The target is a DUF4376 domain-containing protein from Alphaproteobacteria: MIDFAQDPEFRRRRDHDAVNAERTRRLEAGSIFTVPGYGDVALQARLQDMVTLSGLLDGAQARIAAGDVTTIKRFRDRDNTDHLLTPPQIAQMVQIGTAWVEAVYNASWDIKKLDPVPADFTDDGHWPPVR

The starting binder is a nanobody, numbered sequentially along its chain: QVQLVESGGGLVQPGGSLRLSCAASGFTDDNYLMAWFRQAPGKEREGVSWLLIDSGATTYVDSVKDRFTISRHNANNTVYLQMNMLKPEDTAIYYCAAVRLRRGGIIPEGEYYWGQGTQVTVSS

Computed backbone of the complex, before any changes:
Amino acid sequence: MIDFAQDPEFRRRRDHDAVNAERTRRLEAGSIFTVPGYGDVALQARLQDMVTLSGLLDGAQARIAAGDVTTIKRFRDRDNTDHLLTPPQIAQMVQIGTAWVEAVYNASWDIKKLDPVPADFTDDGHWPPVR
Amino acid sequence: QVQLVESGGGLVQPGGSLRLSCAASGFTDDNYLMAWFRQAPGKEREGVSWLLIDSGATTYVDSVKDRFTISRHNANNTVYLQMNMLKPEDTAIYYCAAVRLRRGGIIPEGEYYWGQGTQVTVSS
Repeated sequence: MIDFAQDPEFRRRRDHDAVNAERTRRLEAGSIFTVPGYGDVALQARLQDMVTLSGLLDGAQARIAAGDVTTIKRFRDRDNTDHLLTPPQIAQMVQIGTAWVEAVYNASWDIKKLDPVPADFTDDGHWPPVR
Repeated sequence: QVQLVESGGGLVQPGGSLRLSCAASGFTDDNYLMAWFRQAPGKEREGVSWLLIDSGATTYVDSVKDRFTISRHNANNTVYLQMNMLKPEDTAIYYCAAVRLRRGGIIPEGEYYWGQGTQVTVSS
């Protein structure tokens, strides 16, 4: 009887899928970020949130380039708290959040480079801190 | 160099269905986001649906949620948009799009690559 759990390619695929699932869980849980000059904002990073945040960044940068750094835009965060943010504050918020998302992805790639994937890959020590 | 070729557009009555296909070639790794955009007459081009090649994660704009399904071919980077319960307001040119993402993230590294577009018309 063939034991698929002993096949290195099957094990590698299974382990990488598990790391991807843990990455997704952490991105969806999100974190709290301090926006300089404003305060704390709770963000989450489902794919739809990242699409929205990318659009917000583009809009804020266009306003800044046009000399508008004062027009307030309402942003509703992960916890349904409304924030009133200027274009520079929106740009900083998105840049801080996306730096964290990139760190989470990088952690998942670093884990996937290991062979075998560590049994404790879900321990917080492998991943960026959250607030 | 990334190339995207759409197909499957056409004329359909309200309530009908169409399936769009986008054949993608030239991806250098799995760090791509594929998307469908649409542009209705007199309107700005808008995103409709997205798929991460790395994980298979998908998302949709609210107006098409539960009616449209983005999916990926099992063996290659062909992406489909199944469009059900079509409405006249879905009439638009639909574009397949792709963008390379920064290593270890979901932030676009550069500009989108675009297909030629395929017309979808929903009319009695």

All structures and binding outcomes here are computed predictions, and none is a measurement.

Is mutating the binder's tryptophan 50 to methionine, glycine 104 to valine and isoleucine 107 to leucine enhancing, neutral or detrimental for predicted affinity? Detrimental. Binder Trp50 originally rests on target Val51 and binder Ile107 on target Thr98, while binder Gly104 skims a target helix. The variant cannot be placed reliably, so the cause is unclear, and the starting design remains the current lead.

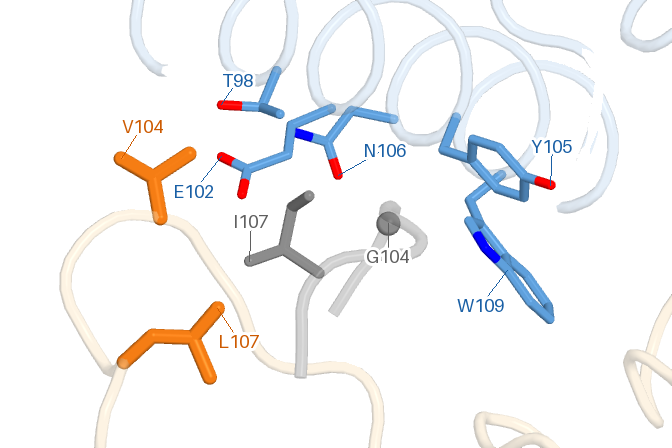
Glycine 104 to valine and isoleucine 107 to leucine are overlaid on the earlier pose, with old side chains gray, new ones orange and target residues, including Thr98 and Glu102, blue. Dashes in these pictures mark polar contacts in a single prediction; the discussion ignores those that don't recur across predictions.

Does asparagine 31 to lysine tend to improve or spoil binding? It is predicted to spoil it. Binder Asn31, in the CDR1 loop, has no stable partner, and the lysine design finds no dependable binding position, so the contacts offer no explanation.

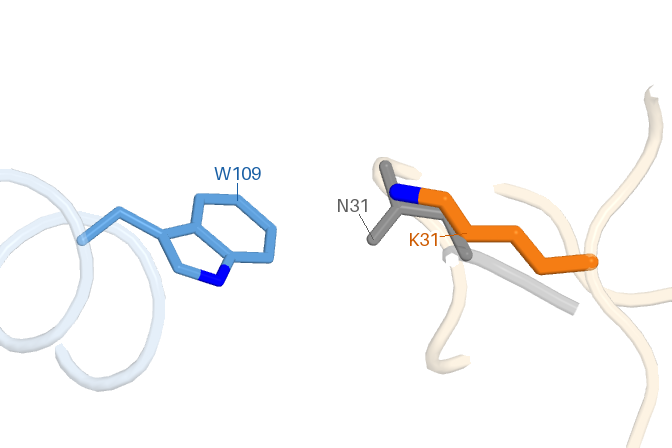
Asparagine 31 to lysine is shown with target Trp109.

What binding outcome is expected from isoleucine 107 to serine? A likely improvement, making this the current lead. Binder Ser107, in CDR3, gives up isoleucine's packing on target Thr98 and only brushes target Ser54. Elsewhere, binder Asn31 settles on target Trp109 and binder Asp54 gains a backbone hydrogen bond with target Asn20. These gains may outweigh the salt bridge lost between binder Arg102 and target Glu102.

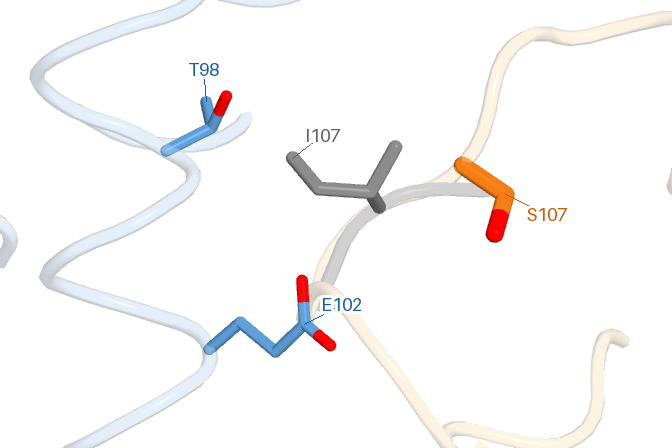
Isoleucine 107 to serine is shown with target Thr98 and Glu102.

Are arginine 103 to serine, serine 107 to phenylalanine and glutamate 109 to leucine likely to make the binder stickier? Yes, it is predicted to be far stickier, and all three enter the current lead. Where serine made little contact, binder Phe107 lies against target Leu47, Met50 and Val51, with a backbone hydrogen bond to target Ser54. Binder position 103 still grazes target Glu102, and binder Leu109 just reaches target Asp58. Covering a greasy patch with a ring plausibly helps, although no mutation is tested alone.

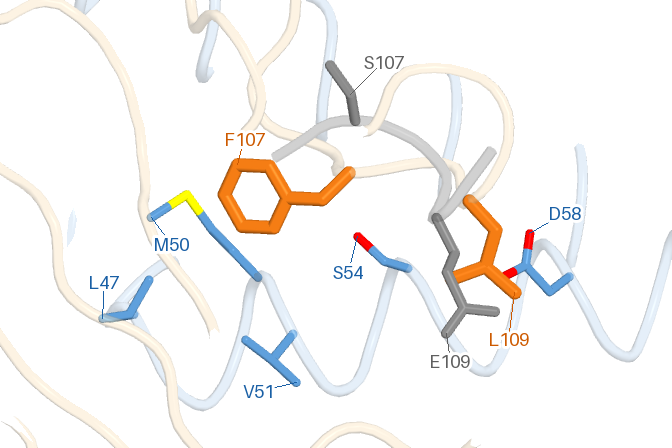
Serine 107 to phenylalanine and glutamate 109 to leucine appear with target Leu47, Met50, Val51, Ser54 and Asp58.

Is leucine 33 to isoleucine with phenylalanine 107 to glycine an upgrade? No, a predicted downgrade. Lacking a side chain, binder Gly107 leaves the hydrophobic patch and merely skims target Leu57 and Thr98. The binder shifts, moving its Leu52 from target Leu47 to Tyr105. Binder position 33 stays marginal, so the missing ring seems the likelier cause.

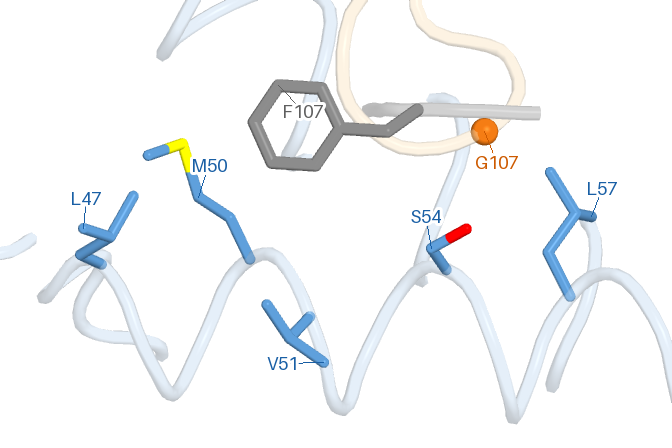
Phenylalanine 107 to glycine appears with target Leu47, Met50, Val51 and Leu57.

Would aspartate 54 to tyrosine with threonine 58 to lysine be enhancing, neutral or detrimental? Detrimental to modelled affinity. Binder Asp54, in CDR2, forms salt bridges with target Arg23 and Lys112. Tyrosine lies against target Asn20, Arg23 and Tyr105 but has no charge to pair with them, which probably matters. Binder position 58 hardly meets the target either way, while binder Asn31 and Leu101 lose interactions with target Trp109.

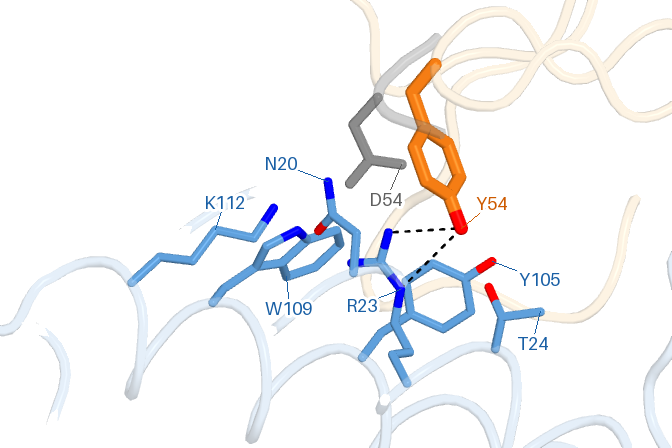
Aspartate 54 to tyrosine is drawn with target Asn20, Arg23, Tyr105 and Lys112.

Do alanine 57 to leucine, leucine 101 to lysine and leucine 109 to threonine tend to improve or spoil binding? They are predicted to spoil it badly. Binder Leu101 sits on target Tyr105 and Trp109, an aromatic surface that may prefer leucine to a charged residue; the other two positions start with only glancing contacts. None of the replacements keeps a steady partner, the binder moves, and its Phe107 leaves target Leu47 and Val51.

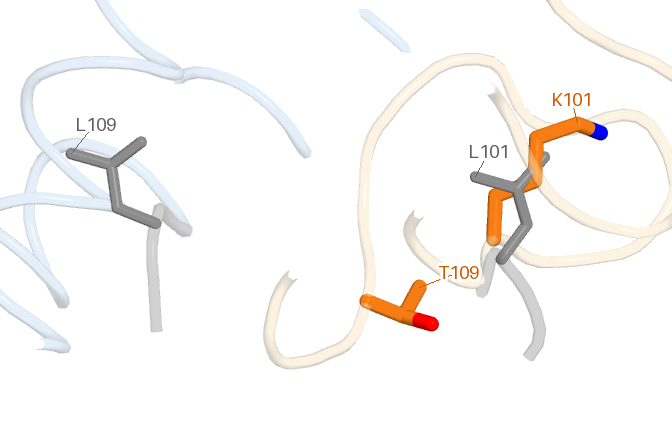
Leucine 101 to lysine and leucine 109 to threonine appear with the old binder overlaid on the new pose and no target residue close enough to draw.

What is expected of leucine 52 to phenylalanine with glycine 104 to arginine? Binding is likely much impaired relative to the current lead. Beforehand, binder Leu52 leans on target Leu47 and binder Gly104 grazes target Glu102. Both replacements are bulkier and might crowd the interface, but no trustworthy complex emerges to confirm this.

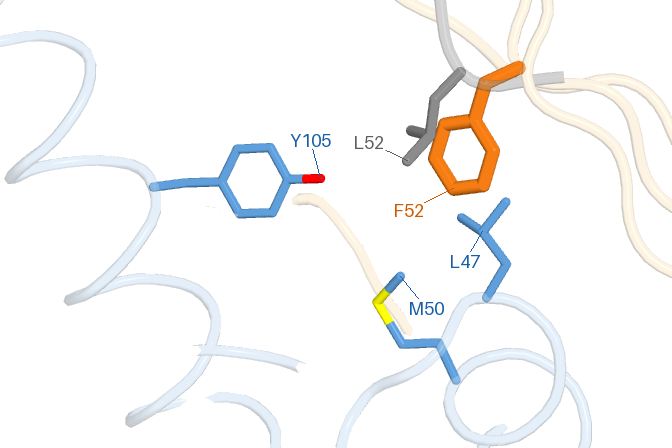
Leucine 52 to phenylalanine is shown with target Leu47, Met50 and Tyr105.

Are asparagine 31 to aspartate and phenylalanine 107 to tryptophan likely to make the binder stickier? Yes, according to the prediction, and both join the current lead. Binder Asp31 still rests on target Trp109, without asparagine's hydrogen bond. Binder Trp107 keeps target Leu47 and Met50 but lets go of Val51 and Ser54. The benefit may lie in CDR2, where binder Leu52 trades target Leu47 for Tyr105, binder Asp54 hydrogen-bonds to target Trp109, and binder Ser55 meets target Asn20. Neither mutation can be credited alone.

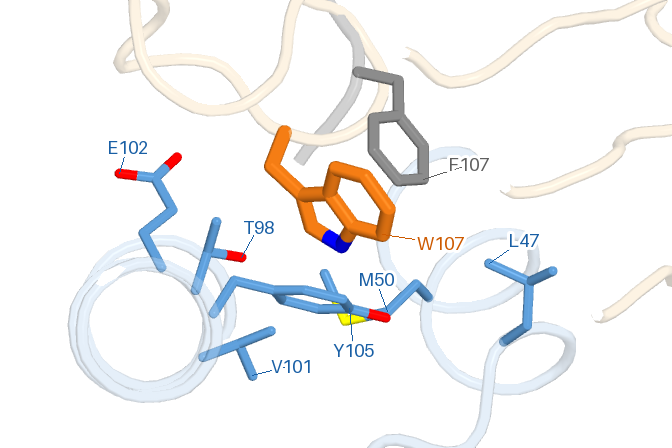
Phenylalanine 107 to tryptophan appears with target Leu47, Met50 and Tyr105, the old binder overlaid on the new pose.

Is leucine 33 to valine an upgrade? No, a computed downgrade. The shorter side chain loses leucine's faint contact with target Leu47. Binder Leu52 regains that residue, while binder Thr59 stops packing against target Gln48. Binder Leu33 may therefore help position its neighbours.

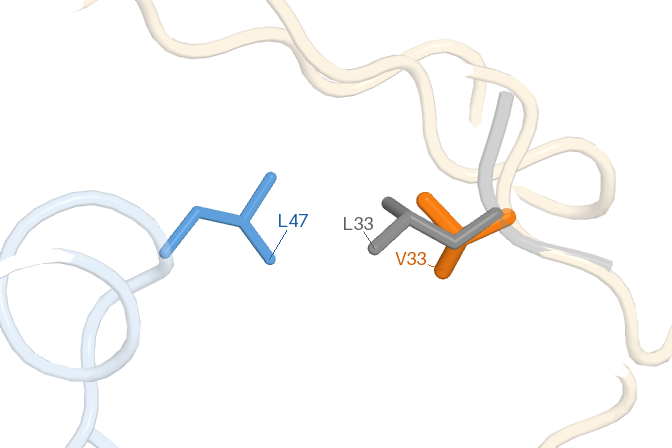
Leucine 33 to valine is drawn with target Leu47.

Is glycine 104 to leucine with proline 108 to tyrosine enhancing, neutral or detrimental? Detrimental to predicted affinity. Binder Tyr108 exchanges proline's contact with target Ser54 for Met50, Leu57 and Thr98, and binder Leu104 just reaches target Glu102. However, binder Trp107 loses target Leu47. Glycine and proline both influence backbone shape, so replacing them may distort the loop.

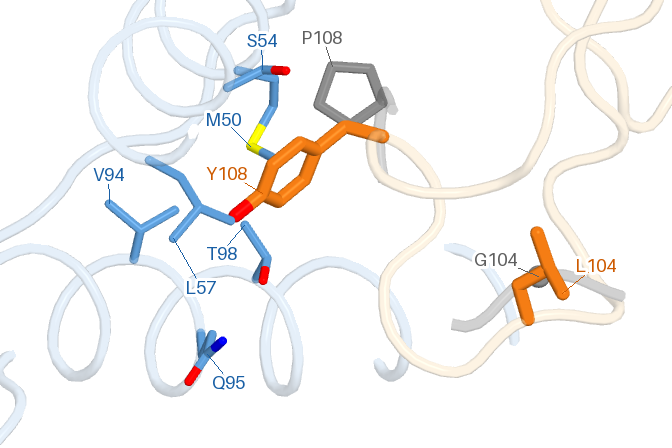
Proline 108 to tyrosine and glycine 104 to leucine appear with target Met50, Ser54, Leu57 and Thr98.

Do leucine 33 to phenylalanine and serine 55 to aspartate tend to improve or spoil binding? They tend to spoil it in the model. Binder Phe33 makes fuller contact with target Leu47, and binder Asp55 keeps target Asn20 while adding a salt bridge to Arg23. Hydrogen bonds also form elsewhere. The losses may count for more: binder Thr59 no longer packs against target Gln48, and binder Arg102 loses its salt bridge with target Asp110.

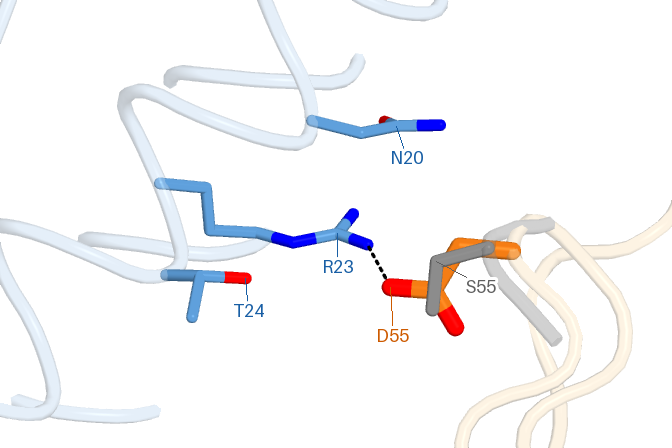
Serine 55 to aspartate is shown with target Asn20, Arg23 and Thr24.

What binding outcome is expected from glycine 105 to histidine with leucine 109 to serine? Likely impairment. Local contacts do not explain it, since binder position 105 still skims target Glu102 and binder position 109 stays unengaged. The cost may be indirect: although binder Asp31 gains polar contacts, binder Asp54 loses its hydrogen bonds, binder Leu52 leaves target Tyr105, and binder Asp30 nears the similarly charged target Asp17.

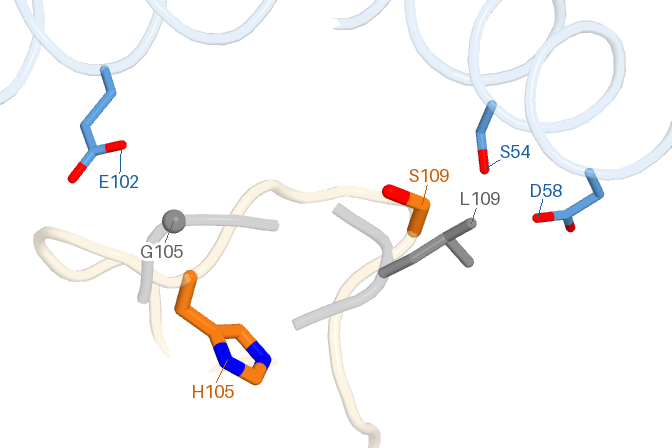
Leucine 109 to serine and glycine 105 to histidine appear with target Ser54, Asp58 and Glu102.

Is serine 55 to lysine likely to make the binder stickier? No, it is predicted to be far less sticky. Binder Lys55 lies on target Thr24 instead of Asn20. Binder Asp54 loses its hydrogen bonds and binder Leu52 leaves target Tyr105, though binder Asp31 gains salt bridges to target Arg23 and Lys112. A long side chain probably fits poorly where serine sat, and the nearby positive charges may add to the strain.

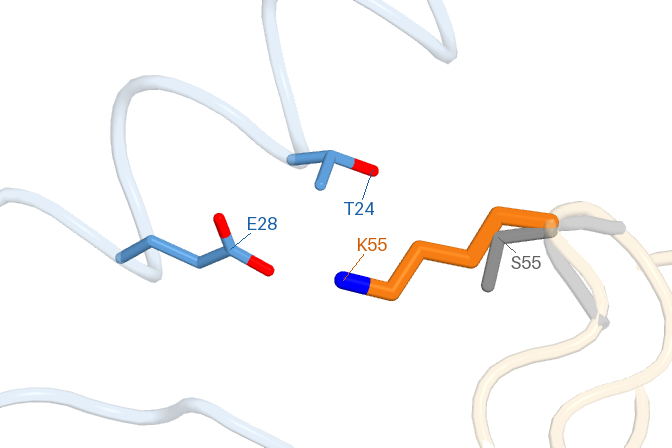
Serine 55 to lysine appears with target Thr24 and Glu28, the old binder overlaid on the new pose.

Is aspartate 31 to methionine with serine 55 to histidine an upgrade? No, a large predicted downgrade. Binder Met31 loses target Trp109, which binder Asp30 and Tyr32 now contact. Binder His55 moves from target Asn20 to hydrogen-bond with Thr24, and binder Leu52, Asp54 and Arg102 lose contacts with the target's aromatic residues. This again suggests that binder position 55 needs to be small, though either mutation could contribute.

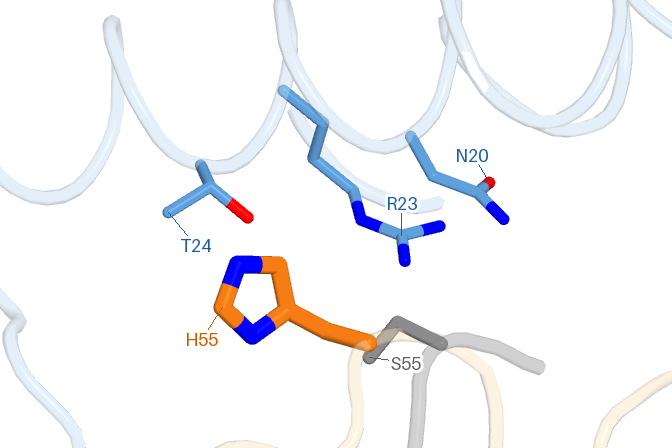
Serine 55 to histidine is drawn with target Asn20, Arg23 and Thr24.

Are aspartate 29 to tyrosine, aspartate 54 to glycine and glycine 105 to arginine together enhancing, neutral or detrimental? Detrimental to computed affinity. Binder Gly54 keeps none of aspartate's salt bridges or hydrogen bonds, binder Tyr29 only brushes target Arg13, and binder Arg105 finds no partner. The binder shifts, costing its Leu52, Ser55 and Arg102 packing contacts. Its Asp31 takes over target Arg23 and Lys112, perhaps compensating in part.

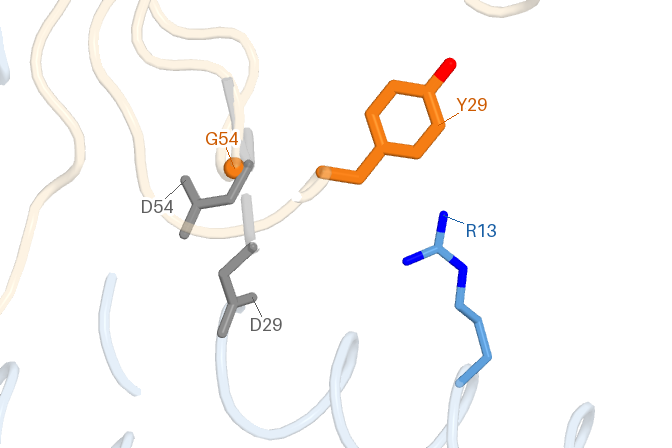
Aspartate 54 to glycine and aspartate 29 to tyrosine appear with target Arg13, the old binder overlaid on the new pose.

Do aspartate 31 to lysine, tryptophan 50 to serine and tryptophan 107 to serine tend to improve or spoil binding? They are predicted to spoil it severely. In the current lead, binder Asp31 rests on target Trp109, and the two binder tryptophans cover target Leu47, Met50 and Val51. The variant has no convincing bound arrangement. Lost hydrophobic cover and a reversed charge are both plausible causes.

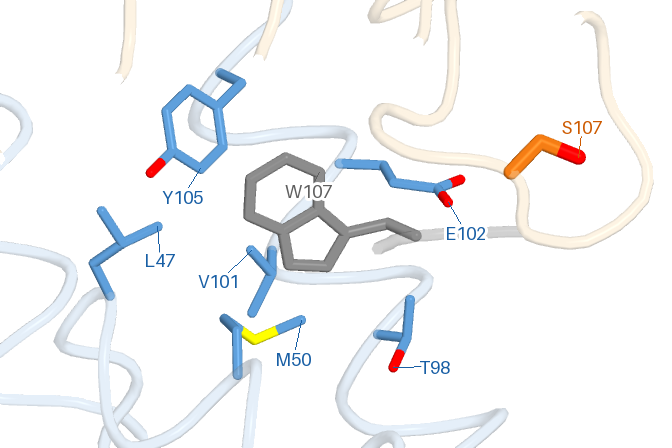
Tryptophan 107 to serine is overlaid on the earlier pose with target Leu47, Met50 and Tyr105.

The current lead is the best design overall and is predicted to bind far better than the start. It carries asparagine 31 to aspartate, arginine 103 to serine, isoleucine 107 to tryptophan and glutamate 109 to leucine.

Its sequence is: QVQLVESGGGLVQPGGSLRLSCAASGFTDDDYLMAWFRQAPGKEREGVSWLLIDSGATTYVDSVKDRFTISRHNANNTVYLQMNMLKPEDTAIYYCAAVRLRSGGIWPLGEYYWGQGTQVTVSS

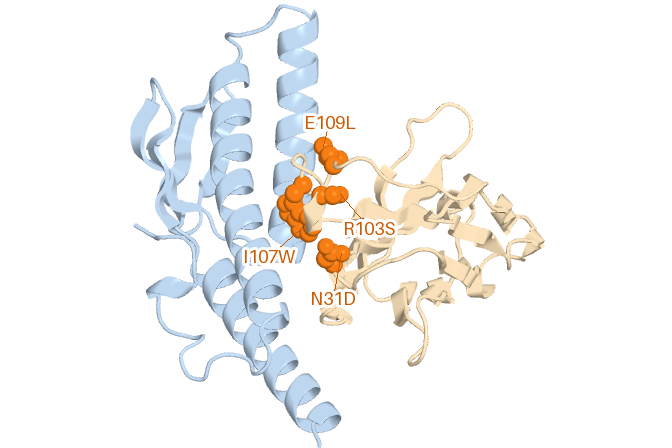
The whole final complex shows the target in pale blue and the binder in pale orange, with side chains that differ from the start as orange spheres.

The predictions favor hydrophobic cover for two target surfaces. Binder Trp50 and an aromatic residue at 107 cover target Leu47, Met50 and Val51, flanked by binder Thr59 and Pro108, while binder Leu52 and Leu101 meet target Tyr105 and Trp109. They also favor matched charges, with binder Asp54 facing target Arg23 and Lys112, and binder Arg102 pairing with target Asp110 and hydrogen-bonding to Asn106. A small serine at binder position 55 suits target Asn20, and aspartate or asparagine at binder position 31 suits target Trp109.

On the binder, the predictions argue against lysine at 31, larger residues at 55 and replacing Leu33. With less certainty, because the mutations come in groups, they also discourage removing Asp54, Leu101 or the interface tryptophans, and enlarging Gly104 or Gly105. New contacts often fail to improve predicted binding when they displace these established ones.